# Editing a nanobody against an archaeal DUF424 domain-containing protein

Target sequence: MYLKIHKKQGEAVVAACDRELLGKTLSEGEMEFEVLEKFYGGDLADISRLPAVICEATIANLIGNKVVEKAVEGGFVEKDKIIEIAGVKHAQVIVI

Starting nanobody, numbered sequentially along the chain: EVQLVESGGGLVQAGGSLRLSCVASGIKSLTDANAWYRQPPGNERDWVATIFLYLPQYADSVKGRFTVSRDNAKNTLYLQMNSLEPEDTATYYCWDIEKFIWGQGTLVTVSS

This is the structural model for those sequences.
Amino acid sequence: MYLKIHKKQGEAVVAACDRELLGKTLSEGEMEFEVLEKFYGGDLADISRLPAVICEATIANLIGNKVVEKAVEGGFVEKDKIIEIAGVKHAQVIVI
Amino acid sequence: EVQLVESGGGLVQAGGSLRLSCVASGIKSLTDANAWYRQPPGNERDWVATIFLYLPQYADSVKGRFTVSRDNAKNTLYLQMNSLEPEDTATYYCWDIEKFIWGQGTLVTVSS
């Protein structure tokens, strides 16, 4: 996965996406989502790191079937909070 | 060059309603991940709500009273606040999460 951690002004925002998705625009009907390189374009990281990284975040934006399914397995994402665009899962985790 | 401007704050009696607006100005629109935060006087900034694509999520303290929405044609994020309580008194900030851009804030004061 691509993984970028944004730490600014007391916020820790995790941006993670499946490797093949970076810089792509996903569209289905009127829904459109750009996987912004400036936001998601971090380091290539092993997906096993995802649970620990989410636990330290304020917000985690997760793009891709592998990344989202890993977060579901870890209990971070409820299935009714997942959005699909062109067969690709999207989720946002809010850590309070 | 891109700025977020909140409006719609003011003084309201407990039990009242307000609608906050956040307009993105400049050549770029809001992205798909937007939020409302609030900072009570003398306290830290607290999460209120997010909207990711079309899906909203809310802090427990505002569930059922507040509604976040986005109008992409107007490039505007909204927060409808109903059944306001004195503890809702704060400066409210909008945030475009993926651009990491905050607005200047709009003050909401709820009197008893």

All structures and effects on binding described here are computed predictions, untested by experiment.

Step 1. Is the Leu55Tyr + Phe100Ser variant predicted to be worse at binding than its parent, the starting design?

Result: Yes, far worse. In the parent, Leu55 rests against the target's Lys81 and Ile83, and Phe100 against its His6, Lys8, Glu11 and Val13. The variant cannot be placed reliably on the target. A small polar serine probably cannot replace the ring's broad contact, though either edit could be responsible. Neither is kept.

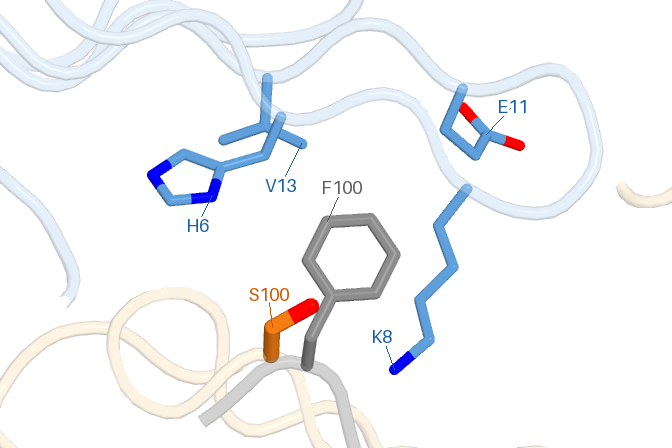
Phe100Ser is shown with the old side chain in gray, the new one in orange, and target residues His6, Lys8, Glu11 and Val13 in blue. The close-ups each come from a single predicted structure, whose polar contacts are dashed; a bond that most other predictions lack is treated as absent in the text.

Step 2. Is Asp32Leu expected to harm binding?

Result: No, it is likely neutral. Leucine touches the target's Phe33, as aspartate does. Elsewhere, binder Leu53 reaches target Met31, and binder Glu98 trades contact with target Leu36 for a hydrogen bond to target Asn61. Simply making position 32 hydrophobic appears to add little, and the parent stays.

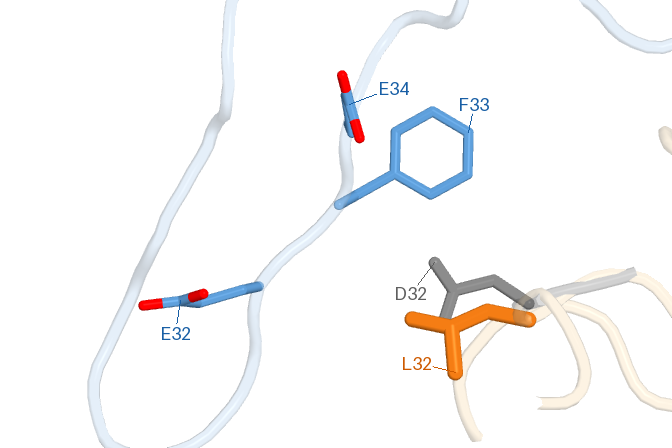
Asp32Leu is shown beside target Glu32, Phe33 and Glu34.

Step 3. How is Thr50Glu predicted to alter the interaction between binder and target?

Result: The interaction is greatly diminished. Thr50, in CDR2, hydrogen-bonds to the target's Gln92 and touches its Ile94; with glutamate, no dependable model of the complex emerges. A longer, charged side chain may be hard to accommodate beside the nonpolar isoleucine. Threonine stays.

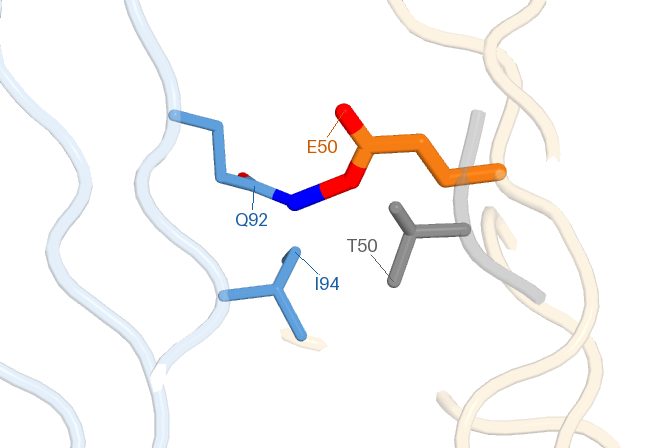
Thr50Glu is shown with target Gln92 and Ile94.

Step 4. Is the Tyr54Met + Phe100Leu variant predicted to bind more tightly than the parent?

Result: No; modelled binding is weaker. Tyr54 lies against target Met31 and Ile83, whereas methionine finds no lasting partner. Leu100 keeps the contact with target His6 but loses Lys8, Glu11 and Val13. The hydrogen bond from binder Thr50 to target Gln92 also goes. Both edits remove a broad aromatic surface, so their shares of the loss cannot be separated. Both are dropped.

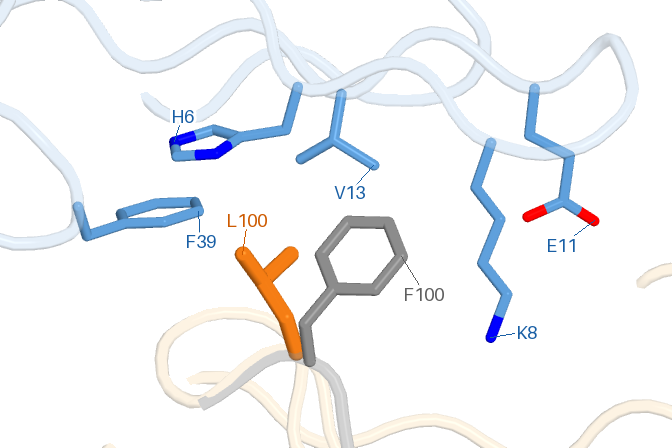
Phe100Leu is shown among target His6, Lys8, Glu11, Val13 and Phe39.

Step 5. Would one expect the Ala33Ser + Leu53Ile variant to bind less well than the parent?

Result: No; one would expect better binding. Ala33, in CDR1, only grazes the target's Asn61 and Gln92, while serine forms a hydrogen bond to that asparagine. Ile53 meets the same target residues as leucine: Phe33, Ile83, Ile85 and His90. The new bond is a plausible cause, but a better fit of isoleucine could also contribute. This variant becomes the parent.

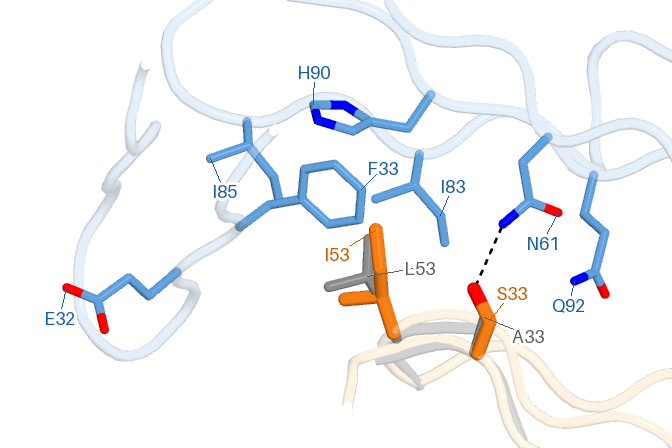
Ala33Ser + Leu53Ile is shown with target Phe33, Asn61, Ile83, Ile85, His90 and Gln92.

Step 6. Is Ile97Leu expected to harm binding?

Result: Yes, it is likely very harmful. Ile97, in CDR3, sits on the target's Val13 and Ile59, and the leucine variant has no convincing docked arrangement. The two side chains match in size but branch at different carbons, which suggests that this hydrophobic patch is sensitive to shape. Isoleucine stays.

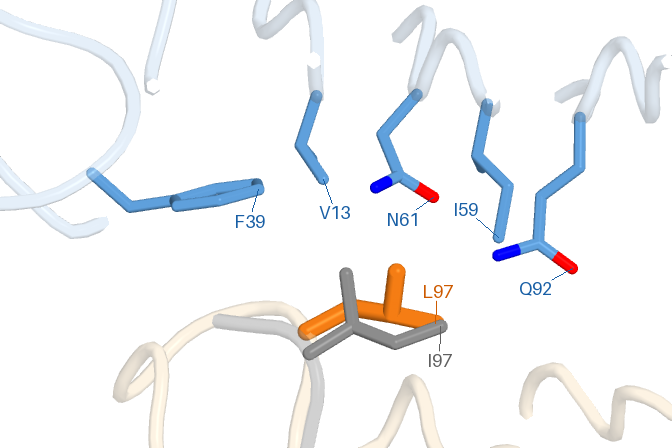
Ile97Leu is shown near target Val13, Phe39 and Ile59.

Step 7. Is Phe52Gly + Leu55Val predicted to be detrimental to binding?

Result: Yes, severely. Phe52 lies among the target's Phe33, His90, Ala91 and Gln92, and Leu55 covers its Lys81 and Ile83. The variant's position on the target is uncertain. Glycine removes the ring and can loosen CDR2, while valine has less reach than leucine; either or both may matter. The parent is unchanged.

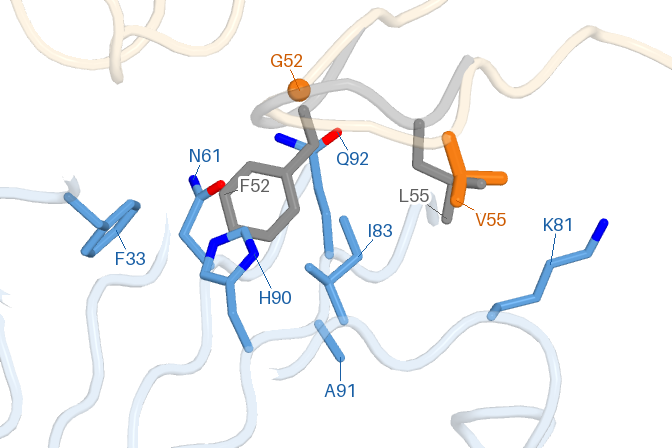
Phe52Gly + Leu55Val is shown with target Phe33, Lys81, Ile83, His90, Ala91 and Gln92.

Step 8. How does Ser33Gln alter the modelled interaction?

Result: The interaction is diminished. Glutamine keeps the hydrogen bond to target Asn61 and adds one to target Gln92. However, binder Thr50 loses its own bond to Gln92, and binder Phe52 exchanges contact with target Phe33 for target Ile83. The longer side chain may disturb its neighbours more than the added bond repays. Serine stays.

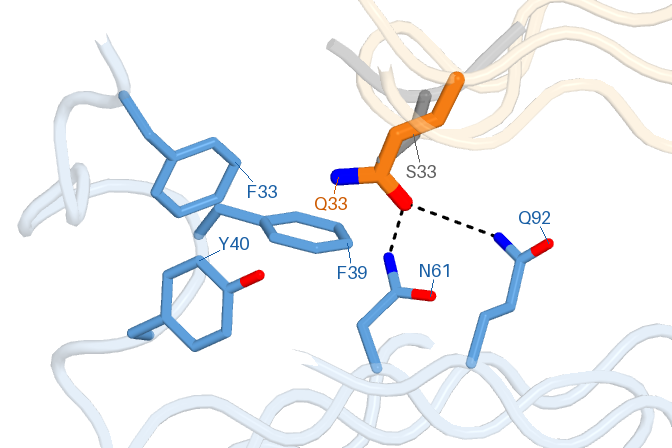
Ser33Gln is shown near target Phe33, Asn61 and Gln92.

Step 9. Is the Asp32Phe variant predicted to bind more tightly than the parent?

Result: No, predicted binding is essentially unchanged. The ring keeps the contact with the target's Phe33 and reaches its Glu32. Binder Ile53 gains contact with target Met31, and binder Glu98 a hydrogen bond to target Tyr40, but binder Phe52 leaves target Phe33. The gains and the loss may offset each other, and the edit is not kept.

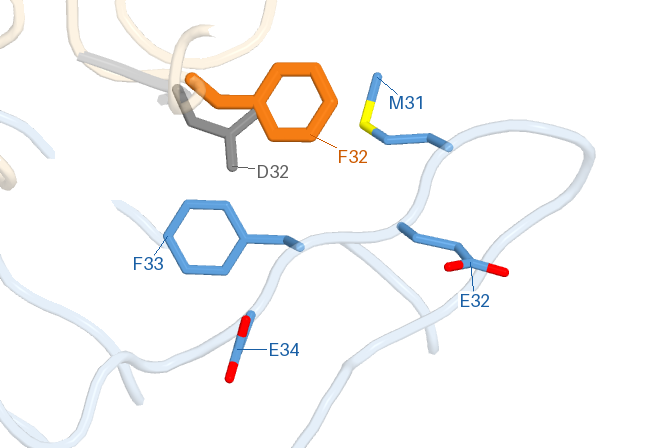
Asp32Phe is shown beside target Met31, Glu32, Phe33 and Glu34.

Step 10. Would one expect the Phe100Gly variant to bind less well than the parent?

Result: Yes, much weaker binding is expected. Phe100 spreads across the target's strand residues His6, Lys8, Glu11 and Val13, whereas glycine merely brushes Lys8. New packing between binder Thr50 and target Gln92 does not compensate. Because this edit is made alone, it points to the ring as an anchor for CDR3. Phenylalanine stays.

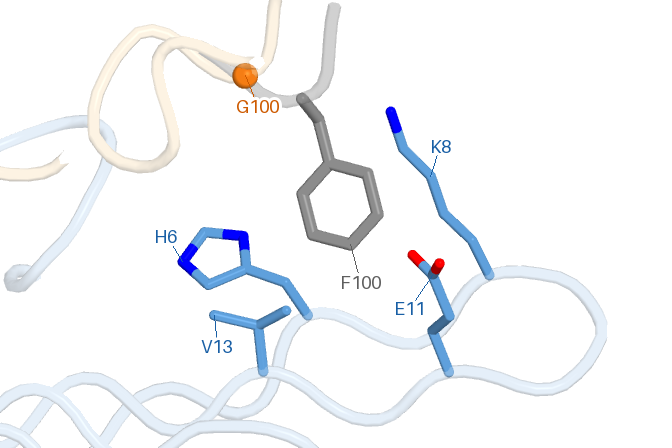
Phe100Gly is shown with target His6, Lys8, Glu11 and Val13.

Step 11. Is the Phe52Tyr + Ile97Phe variant predicted to be worse at binding than the parent?

Result: Yes, much worse. In the parent, Phe52 lies along target His90, Ala91 and Gln92, and Ile97 on target Val13 and Ile59. The variant's model is too uncertain to assign contacts. An added hydroxyl at the first site or a bulky ring at the second could crowd a close fit. Neither edit is carried forward.

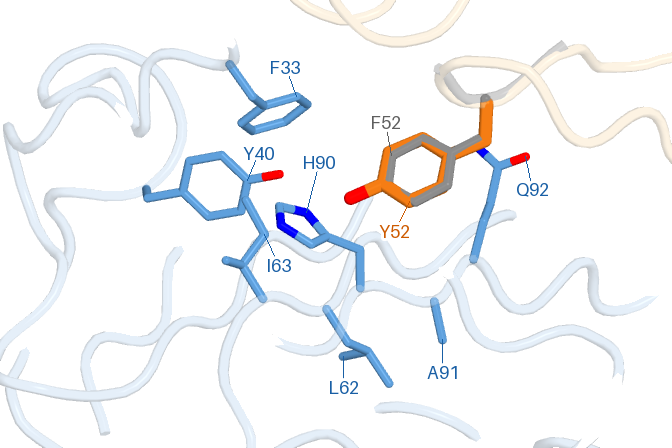
Phe52Tyr is shown among target Phe33, Ile63, His90, Ala91 and Gln92.

Step 12. Is Lys99Leu expected to harm binding?

Result: No, it is likely beneficial. Neither lysine nor leucine at this CDR3 position makes a persistent contact with the target, so the contacts do not explain the gain. An indirect effect on loop shape or charge is possible. The variant becomes the parent.

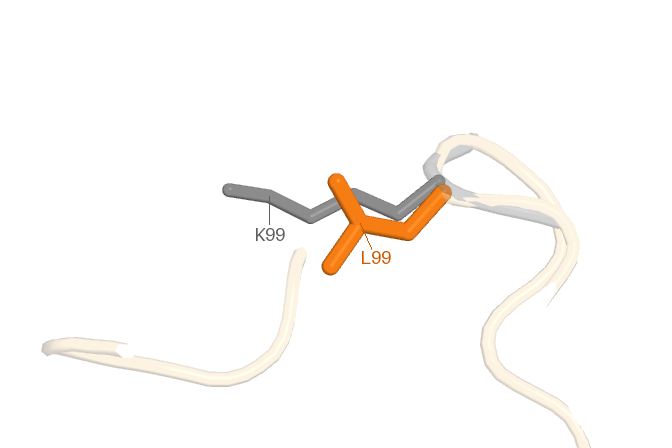
Lys99Leu is shown with no target residue close enough to draw.

Step 13. How is Asp32Tyr predicted to change the interaction?

Result: The interaction is enhanced. Aspartate touches only target Phe33; tyrosine also reaches target Glu34 and Leu36 and hydrogen-bonds to the Glu34 backbone. Meanwhile, binder Thr50 loses its contacts with target Gln92 and Ile94, and binder Phe52 leaves target Phe33. A ring tipped with a hydroxyl offers both packing and polar bonding, which may outweigh those losses. The edit joins the parent.

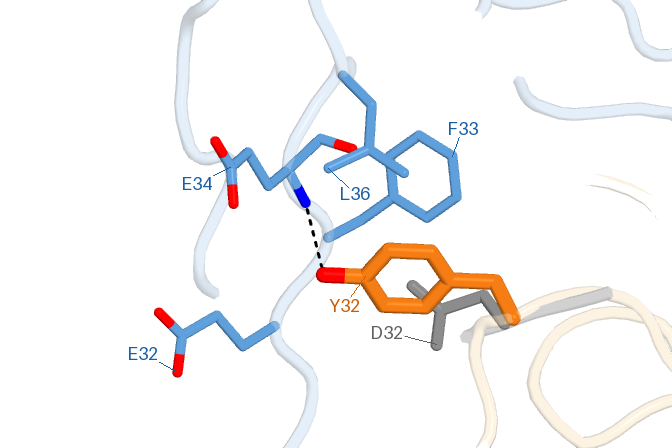
Asp32Tyr is shown beside target Glu32, Phe33, Glu34 and Leu36.

Step 14. Is the Tyr32Met variant predicted to bind more tightly than the parent?

Result: No, computed binding is about the same. Methionine retains target Phe33 but gives up Glu34 and Leu36, and binder Gln57, Ile97 and Glu98 lose contact with target Ile94, Val13 and Leu36, respectively. In the binder's framework, however, Tyr37 now touches and hydrogen-bonds to target Glu11, and Arg45 bonds to the backbone of target Gln9. These gains may compensate, and tyrosine's backbone bond appears dispensable. The parent keeps Tyr32.

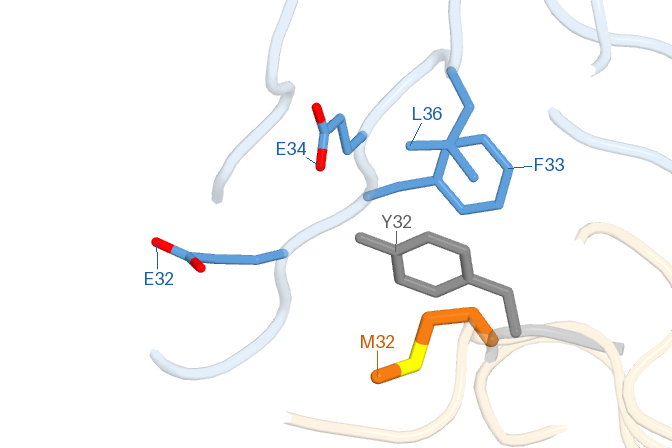
Tyr32Met is shown with target Glu32, Phe33, Glu34 and Leu36.

Step 15. Would one expect the Leu55Phe + Ile97Phe variant to bind less well than the parent?

Result: Yes, far weaker binding is expected. Rings replace the aliphatic side chains that meet target Lys81 and Ile83 at one site and target Val13 and Ile59 at the other, and no trustworthy complex results. A poor fit at position 97 would agree with steps 6 and 11, but neither edit is tested alone. Both are dropped.

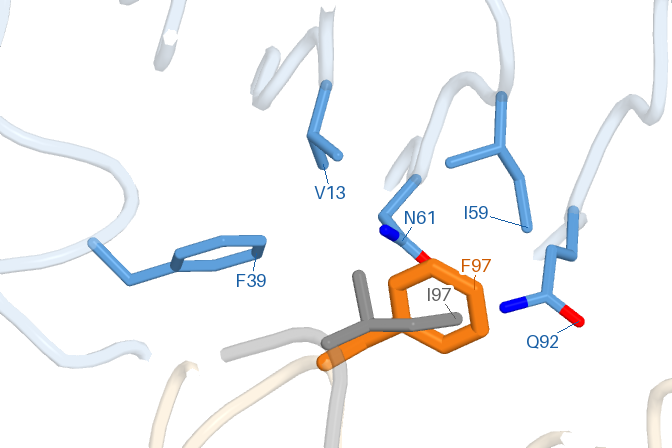
Ile97Phe is shown near target Val13, Phe39 and Ile59.

Step 16. Is the Ile53Tyr variant predicted to be worse at binding than the parent?

Result: Yes, worse. On the target, tyrosine keeps Ile83 and His90, adds Met31 and Ile85, and hydrogen-bonds to His90, but loses Phe33. Binder Tyr37, Thr50 and Glu98 also gain contacts. Against this, binder Tyr32 loses its packing and hydrogen bond with target Glu34, and binder Tyr54 leaves target Met31. The larger ring may win its contacts at its neighbours' expense. Isoleucine stays.

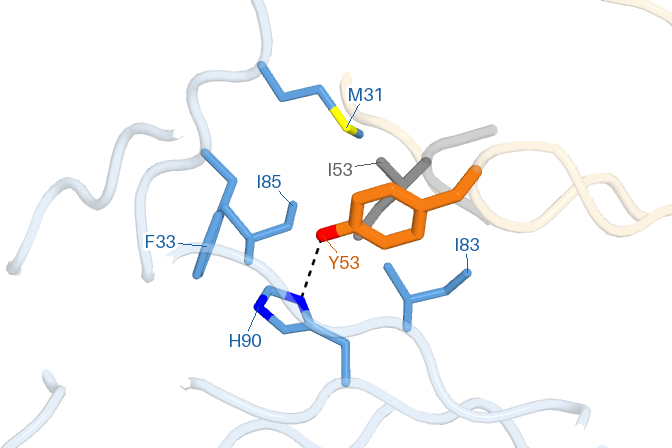
Ile53Tyr is shown among target Met31, Phe33, Ile83, Ile85 and His90.

The best design overall carries Asp32Tyr + Ala33Ser + Leu53Ile + Lys99Leu and is predicted to bind far better than the starting nanobody, with a confidently modelled interface.

Its sequence: EVQLVESGGGLVQAGGSLRLSCVASGIKSLTYSNAWYRQPPGNERDWVATIFIYLPQYADSVKGRFTVSRDNAKNTLYLQMNSLEPEDTATYYCWDIELFIWGQGTLVTVSS

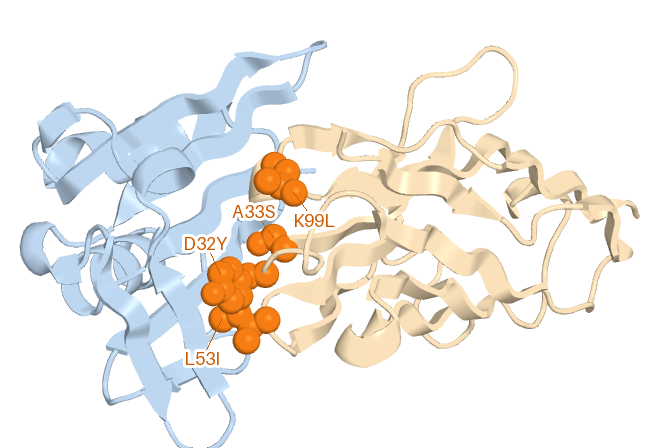
The final complex is shown with the target in pale blue, the binder in pale orange, and the side chains that differ from the start as orange spheres.

Against this target, the predictions favor closely fitted hydrophobic side chains laid across its strands. In CDR3, that means an aromatic Phe100 over target His6, Lys8 and Val13, and a beta-branched Ile97 on target Val13 and Ile59. In CDR2, it means Phe52 along target His90 to Gln92 and an aliphatic residue at 53, with Tyr54 and Leu55 around target Ile83, although positions 52, 54 and 55 are edited only in pairs. Binder Trp47, Gln57, Trp95, Glu98 and Trp102 complete the interface, with no alternatives tested.

In CDR1, the predictions favor a small hydrogen-bonding serine at 33, facing target Asn61. Position 32 is more tolerant: tyrosine improves on aspartate and methionine does about as well as tyrosine, while leucine and phenylalanine bring no clear gain. Leucine is also preferred to lysine at CDR3 position 99, for no evident structural reason. The models argue against shrinking Phe100, reshaping Ile97, placing glutamate at 50, or enlarging 33 to glutamine or 53 to tyrosine, even where the larger side chain adds a hydrogen bond.